Side-chain swaps in a minibinder against a helix-turn-helix regulator

The target is a helix-turn-helix transcriptional regulator from Lactobacillales.

Target sequence: MTTWKKFKKSITSIPEDEMTIIDTLSYLQSERIRRGISQKYLAEKIGMKQPQLAKIERMESVPSLTTLNRYAHGLGLEIRMQIIPESKLTSN

Starting binder sequence: SREAKKRIIKRALEIISKLQEEPFDEEVSKELAEFADFLEKNGEKKVAHDIRAYLEYKDSPERNIILTLLITFLNMLVFRLRKALKAEAQ

Folding the sequences together gives this model.
């Protein structure tokens, strides 16, 4: 398990149901920055106003799945979702 | 209390600003440790725990992504406390 995965699993101040969205957005933002892409350029590419994108990146609101998909698409990335059972079988 | 919430917000914003300018400076790390102690004493034990977890992992190869998450939960703390103060106002 990577140091990043260990750190994420130790976080207690962010509700579990919000962590996936925040984790996804943090990864996308890290990718935008790594590629040298400005907020302005990405906002224009995905049809969003720059002030709206800035608020999303500061986590001033939890972005919708549609917003996350538009963000990822602007970077040439795709978000794929899996629904997996949370509980394990308790019987044989 | 309102006073504790206001002090937490002020210190968090100062730390966020310093992290954006000098993210891996040892003095900022010391300030984070002191802030965690303050938060724990003032009812923010979960955030204090997470700051201390950050300090444990801050020198890893993934330090930039780890820093991003730190700044995120500090911003969420500020937002939550501002909302609470607004709700308390008449």
């Amino acid at each position: 398990m990577t140091t990043w995965k260990k750190f994420k699993k130790s976080i207690t101040s962010i509700p579990e149901d919000e962590m996936t969205i925040i984790d996804t957005l943090s990864y996308l933002q890290s990718e935008r920055i790594r590629r040298g892409i400005s907020q302005k350029y990405l906002a224009e590419k995905i049809g969003m106003k720059q002030p709206q994108l800035a608020k999303i990146e500061r986590m001033e609101s939890v972005p919708s799945l549609t917003t996350l998909n538009r963000y990822a698409h602007g970077l040439g990335l795709e978000i794929r979702m899996q629904i997996i059972p949370e509980s394990k079988l308790t019987s044989n | 209390s309102r006073e504790a919430k206001k002090r937490i917000i002020k210190r968090a914003l100062e730390i966020i600003s310093k992290l954006q300018e000098e993210p891996f400076d040892e003095e900022v790390s010391k300030e984070l440790a002191e802030f965690a102690d303050f938060l724990e004493k003032n009812g923010e034990k979960k955030v204090a725990h997470d700051i201390r977890a950050y300090l444990e992992y801050k020198d890893s190869p993934e330090r930039n992504i780890i820093l991003t998450l730190l700044i995120t939960f500090l911003n969420m703390l500020v937002f939550r406390l501002r909302k609470a103060l607004k709700a308390e106002a008449q």

All structures and binding effects here are computed rather than measured, and may be mistaken.

The first mutant has tryptophan in place of Phe73, on binder helix 4, and binding probably deteriorates. Phe73 rests against target Ile14, whereas the mutant cannot be placed reliably on the target. The larger ring may not fit. The starting design remains the template, meaning the best design so far.

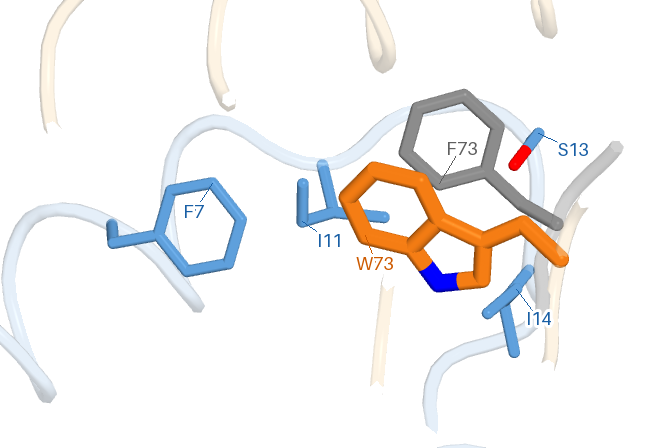
Tryptophan (orange) in place of binder Phe73 (gray), with target Phe7, Ile11, Ser13 and Ile14 in blue. Dashes in these pictures mark polar contacts in a single prediction; the text follows the consensus of the predictions, so the two can differ.

As for tryptophan in place of Tyr54 (helix 3) with alanine in place of Ile66 (helix 4), predicted binding about matches the template's. Either ring at 54 meets target Phe7, while alanine only grazes target Trp4 and Phe7, which isoleucine lies against. The swaps could be individually harmless or offset each other; neither is kept.

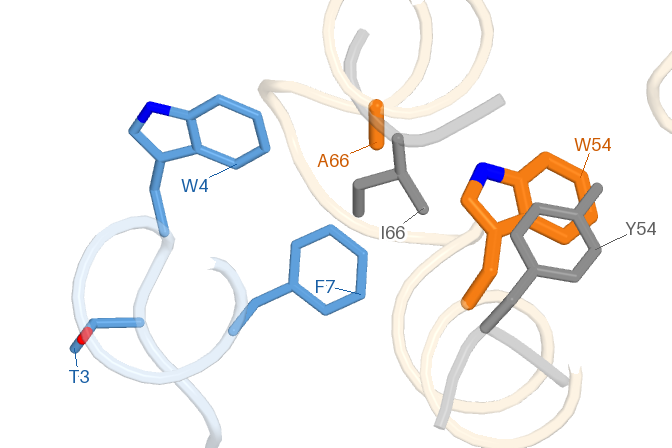
Tryptophan and alanine in place of binder Tyr54 and Ile66, near target Trp4 and Phe7.

Isoleucine in place of Thr72, on helix 4, is predicted to favor binding. The side chain's contact shifts from target Met59 to Ser26. Isoleucine retains threonine's branching but is larger and lacks the hydroxyl, which may suit a spot where water is excluded. This mutant becomes the template.

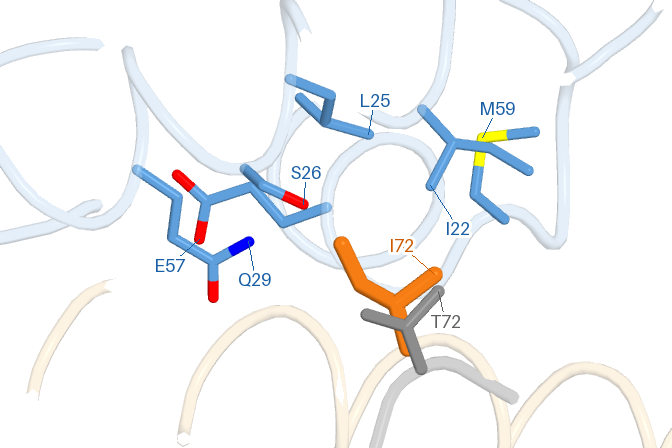
Isoleucine in place of binder Thr72, near target Leu25, Ser26 and Met59.

One would expect tyrosine in place of Asp50, on helix 3, to weaken binding greatly. Aspartate hydrogen-bonds to both backbone and side chains of Thr12 and Ser13 in a target loop. A bulky, neutral ring presumably cannot reproduce that arrangement, and no dependable pose emerges. Asp50 stays.

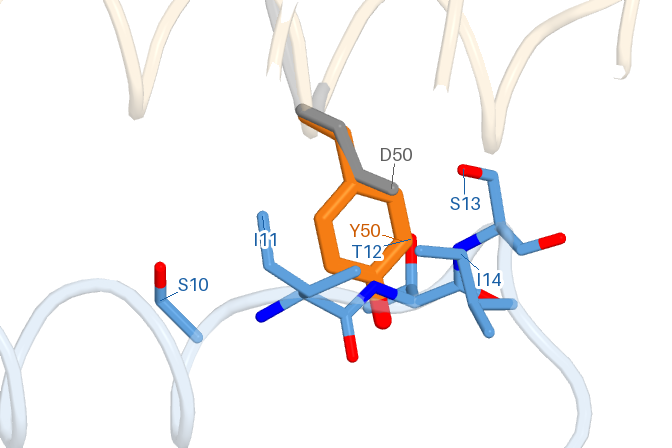
Tyrosine in place of binder Asp50, overlaid on the template's pose beside target Thr12 and Ser13.

With methionine in place of Ile66 and tyrosine in place of Thr68, both on helix 4, binding probably deteriorates sharply. In the template, Ile66 touches target Trp4 and Phe7, and Thr68 touches target Ser26 and Gln29. Crowding is plausible, but the mutant's placement is uncertain and neither swap can be blamed alone. Both are dropped.

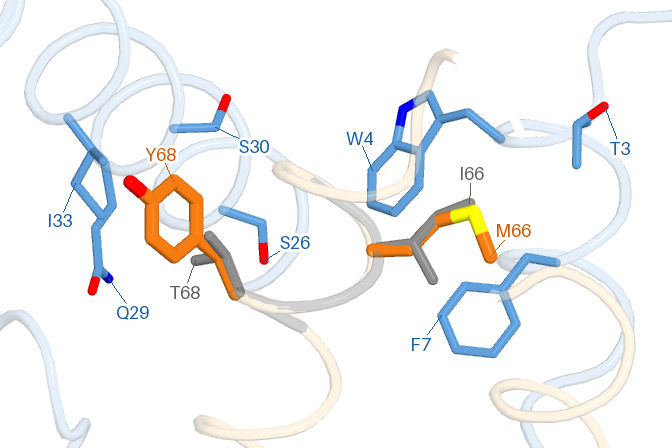
Methionine and tyrosine in place of binder Ile66 and Thr68, overlaid on the template's pose near target Trp4, Phe7, Ser26 and Gln29.

As for glutamate in place of Asp50, the mutant is predicted to bind far more loosely and is set aside. It has no trustworthy pose, despite keeping the negative charge. This suggests that the hydrogen bonds to target Thr12 and Ser13 depend on aspartate's exact reach, with even one extra methylene being too much.

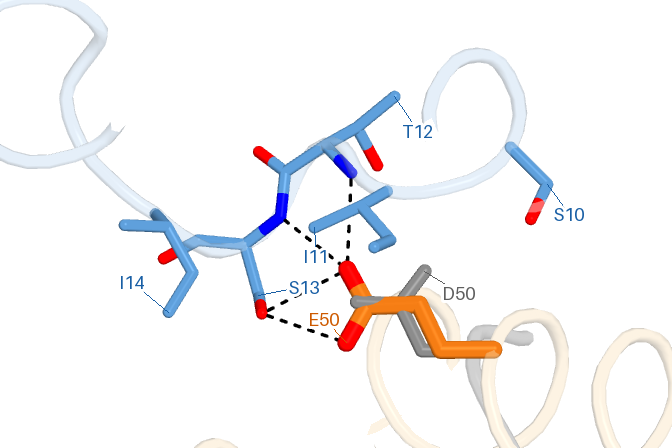
Glutamate in place of binder Asp50, near target Ile11, Thr12 and Ser13.

Glutamine in place of Lys46 (helix 3) with asparagine in place of Ser60 (a loop) is computed to be very unfavorable. Lys46 lies against target Thr12 and Ser13, with a backbone hydrogen bond to Thr12, and Ser60 touches target Thr3. Without a reliable mutant pose, the cause remains unclear. The template stands.

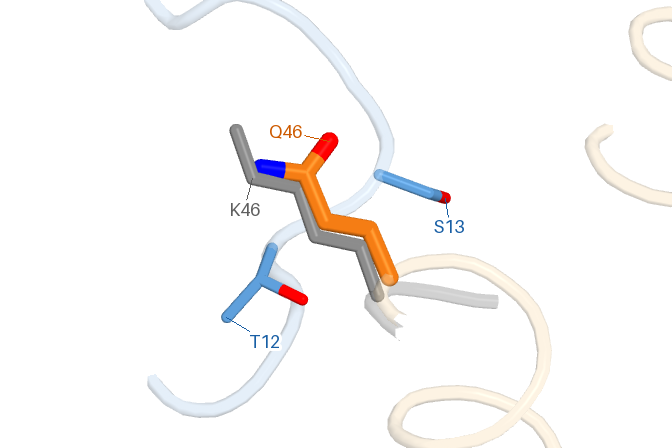
Glutamine in place of binder Lys46, near target Thr12 and Ser13.

One would expect asparagine in place of Glu62 (a loop) with glutamate in place of Leu69 (helix 4) to weaken binding. Position 62 still touches target Trp4. Position 69 leaves target Trp4 and Phe7 for Ile22 and a salt bridge with Lys8, but sits near the target's like-charged Asp23. The backbone hydrogen bond from binder Lys46 also disappears. These costs may outweigh the salt bridge, and neither swap is kept.

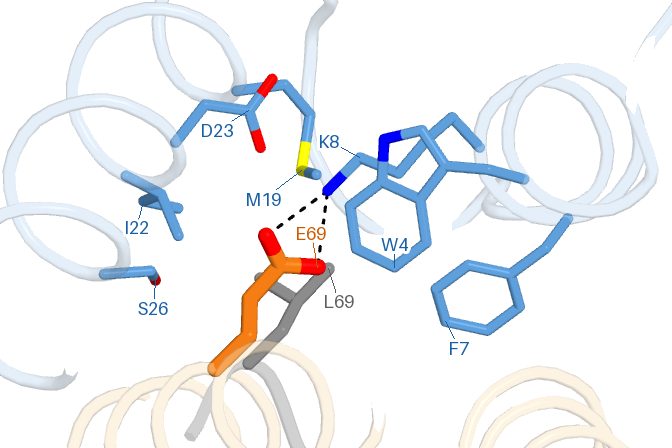
Glutamate in place of binder Leu69, near target Trp4, Phe7, Lys8 and Asp23.

With alanine in place of Lys46 and leucine in place of Ala53, both on helix 3, binding probably deteriorates. Ala46 preserves the backbone hydrogen bond to target Thr12 but loses the packing against it. Leu53 keeps target Phe7 and adds Ser10 and Ile11. Either lost packing or added bulk could be responsible, and the template is unchanged.

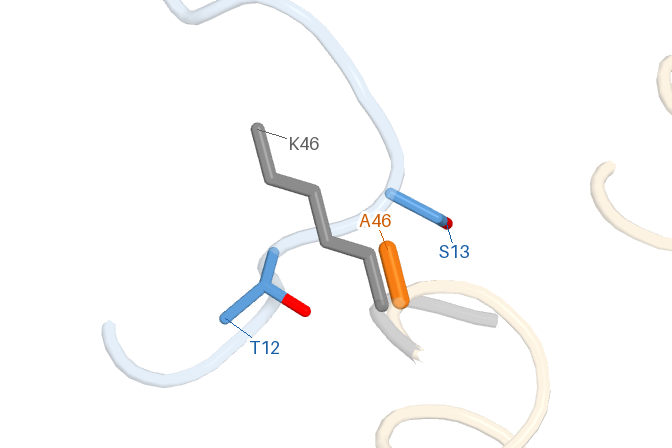
Alanine in place of binder Lys46, near target Thr12 and Ser13.

As for glycine in place of Leu69, modelled binding is looser, and the mutant's position on the target is uncertain. Glycine removes the side chain that meets target Trp4 and Phe7, and it also tends to destabilize helices. Either effect could matter. Leu69 stays.

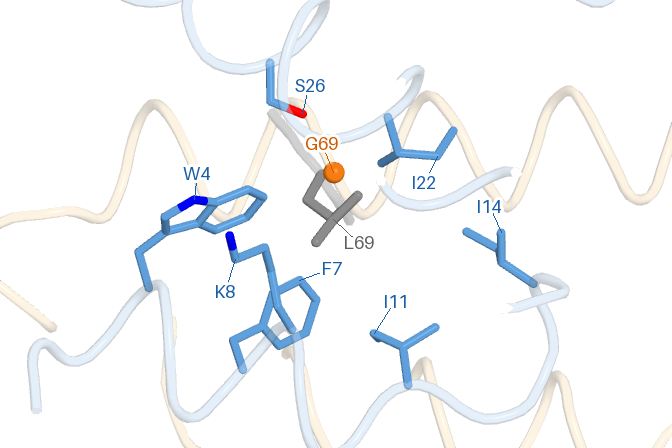
Glycine in place of binder Leu69, near target Trp4, Phe7 and Ile11.

Isoleucine in place of Phe73 is predicted to be highly favorable. Where phenylalanine reaches only target Ile14, isoleucine meets Ile11 as well. Elsewhere, binder His49 now touches target Thr12, and binder Glu62 hydrogen-bonds to target Thr2 and the Thr3 backbone. Given tryptophan's poor showing here, a smaller hydrophobic side chain may let the whole binder seat better. This mutant becomes the template.

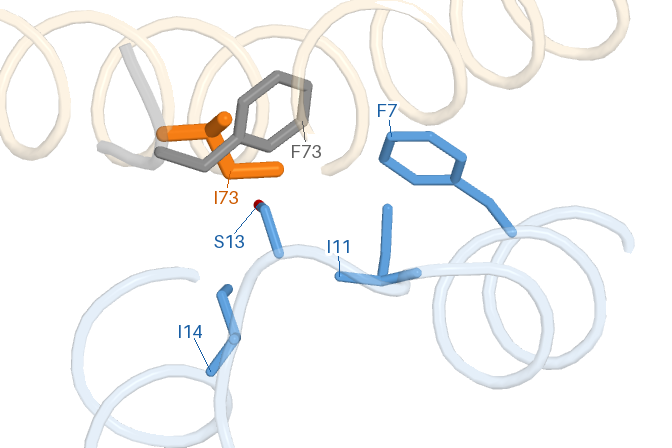
Isoleucine in place of binder Phe73, near target Ile11 and Ile14.

One would expect tyrosine in place of His49, on helix 3, to leave binding about as tight. Both rings lean on target Thr12, so they seem interchangeable. Binder Leu69 gains contact with target Ile11, to no evident benefit, and the swap is not kept.

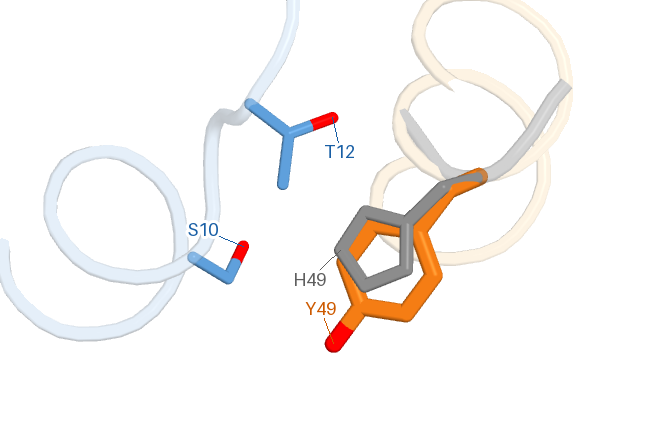
Tyrosine in place of binder His49, near target Ser10 and Thr12.

With arginine in place of Asn75, on helix 4, binding probably deteriorates greatly. Asparagine sits against target Arg58, whereas the new arginine finds no lasting partner, and binder Ile72 loses contact with target Leu25. Repulsion between the positively charged arginines is a likely reason. Asn75 stays.

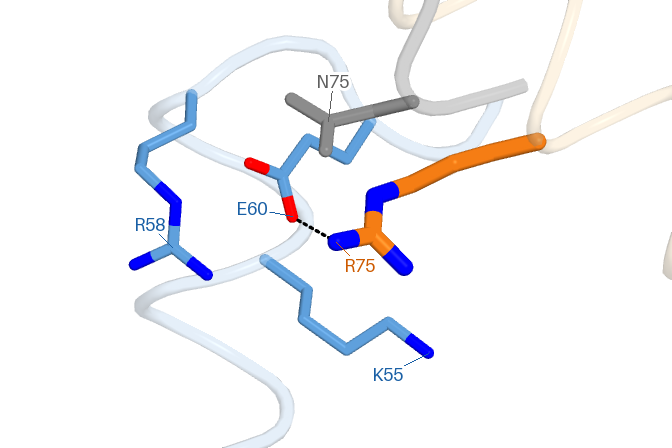
Arginine in place of binder Asn75, near target Lys55, Arg58 and Glu60.

As for serine in place of His49 with tryptophan in place of Asn64 (helix 4), predicted binding is tighter. Serine gives up most of the contact with target Thr12. Asn64 only brushes target Ser30, but tryptophan reaches target Ile33 and Arg34, whose hydrocarbon portions suit a broad ring. That may explain the gain, though neither swap is tested alone. Both enter the template.

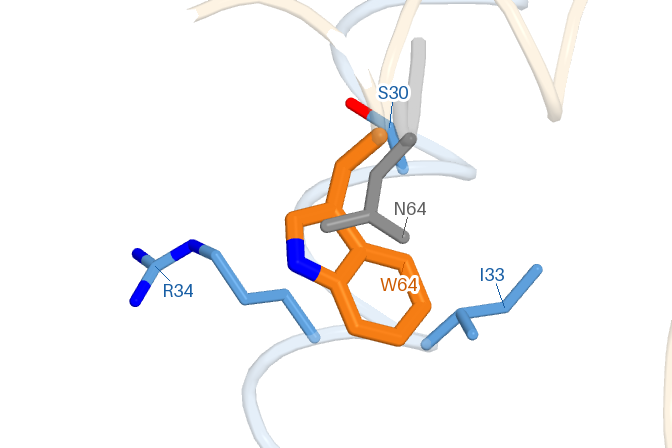
Tryptophan in place of binder Asn64, near target Ser30, Ile33 and Arg34.

One would expect tryptophan in place of Tyr57 (helix 3) with leucine in place of Ile66 to make binding much weaker. Trp57 retains target Thr3, Lys6 and Phe7 and adds Ser10, while Leu66 retains target Trp4 and Phe7 but loses Thr3. Binder Thr68 also parts from target Ser30. These modest shifts do not explain so large a drop. Both swaps are discarded.

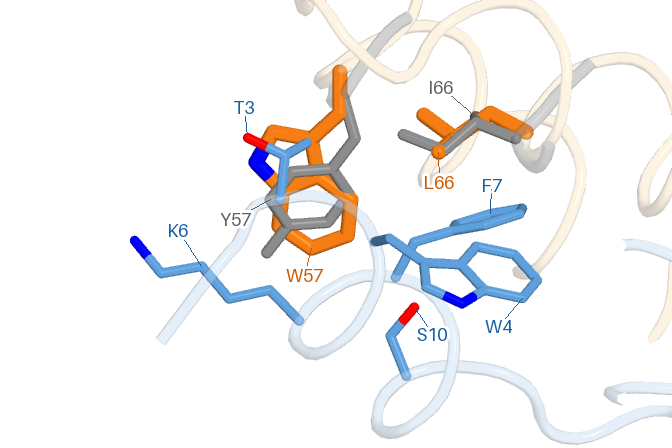
Tryptophan and leucine in place of binder Tyr57 and Ile66, near target Thr3, Trp4, Phe7 and Ser10.

With phenylalanine in place of Leu69, binding probably deteriorates. The ring keeps leucine's contacts with target Trp4, Phe7 and Ile11 and adds Ile14, Met19, Ile22 and Ser26. However, binder Tyr54 loses target Phe7, and binder Glu62 loses its hydrogen bonds to target Thr2 and Thr3. The extra bulk may wedge the partners apart elsewhere. Leucine is retained.

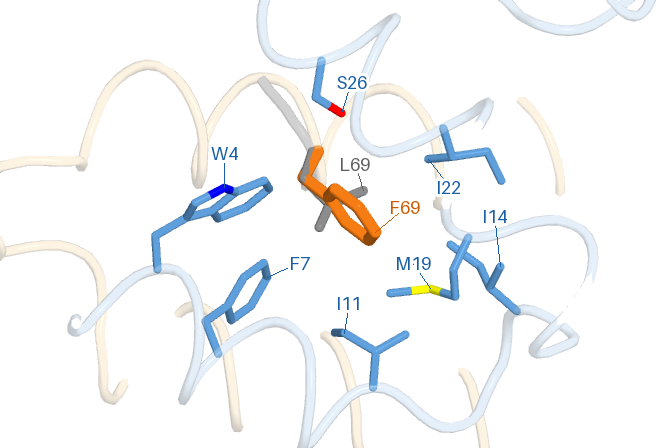
Phenylalanine in place of binder Leu69, near target Trp4, Phe7, Met19 and Ile22.

The best design carries isoleucine in place of both Thr72 and Phe73, serine in place of His49 and tryptophan in place of Asn64. It is predicted to bind far better than the start, through a confidently modelled interface.

Final binder sequence: SREAKKRIIKRALEIISKLQEEPFDEEVSKELAEFADFLEKNGEKKVASDIRAYLEYKDSPERWIILTLLIIILNMLVFRLRKALKAEAQ

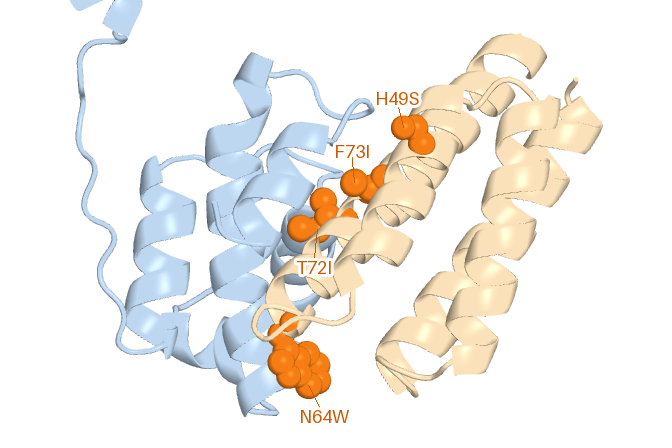
The final complex, with the target pale blue, the binder pale orange and side chains that differ from the start as orange spheres.

The predictions favor a binder that combines precise hydrogen bonding with well-sized hydrophobic side chains. On helix 3, they favor the short carboxylate of Asp50 at target Thr12 and Ser13, with Lys46 alongside and Tyr57 against target Phe7. In the binder's loop, Glu62 adds hydrogen bonds near the target's N-terminus. On helix 4, they favor aliphatic side chains: Leu69 against target Trp4, Phe7 and Ile11, Ile72 against target Leu25 and Ser26, and Ile73 against target Ile11 and Ile14. A broad ring at binder position 64 appears useful, although the evidence there, as at 46, 57 and 62, comes only from paired swaps.

On the binder, the predictions disfavor longer side chains at 50, aromatic rings at 69 or 73, glycine and possibly glutamate at 69, and arginine in place of the neutral Asn75. Touching more of the target does not by itself improve predicted binding.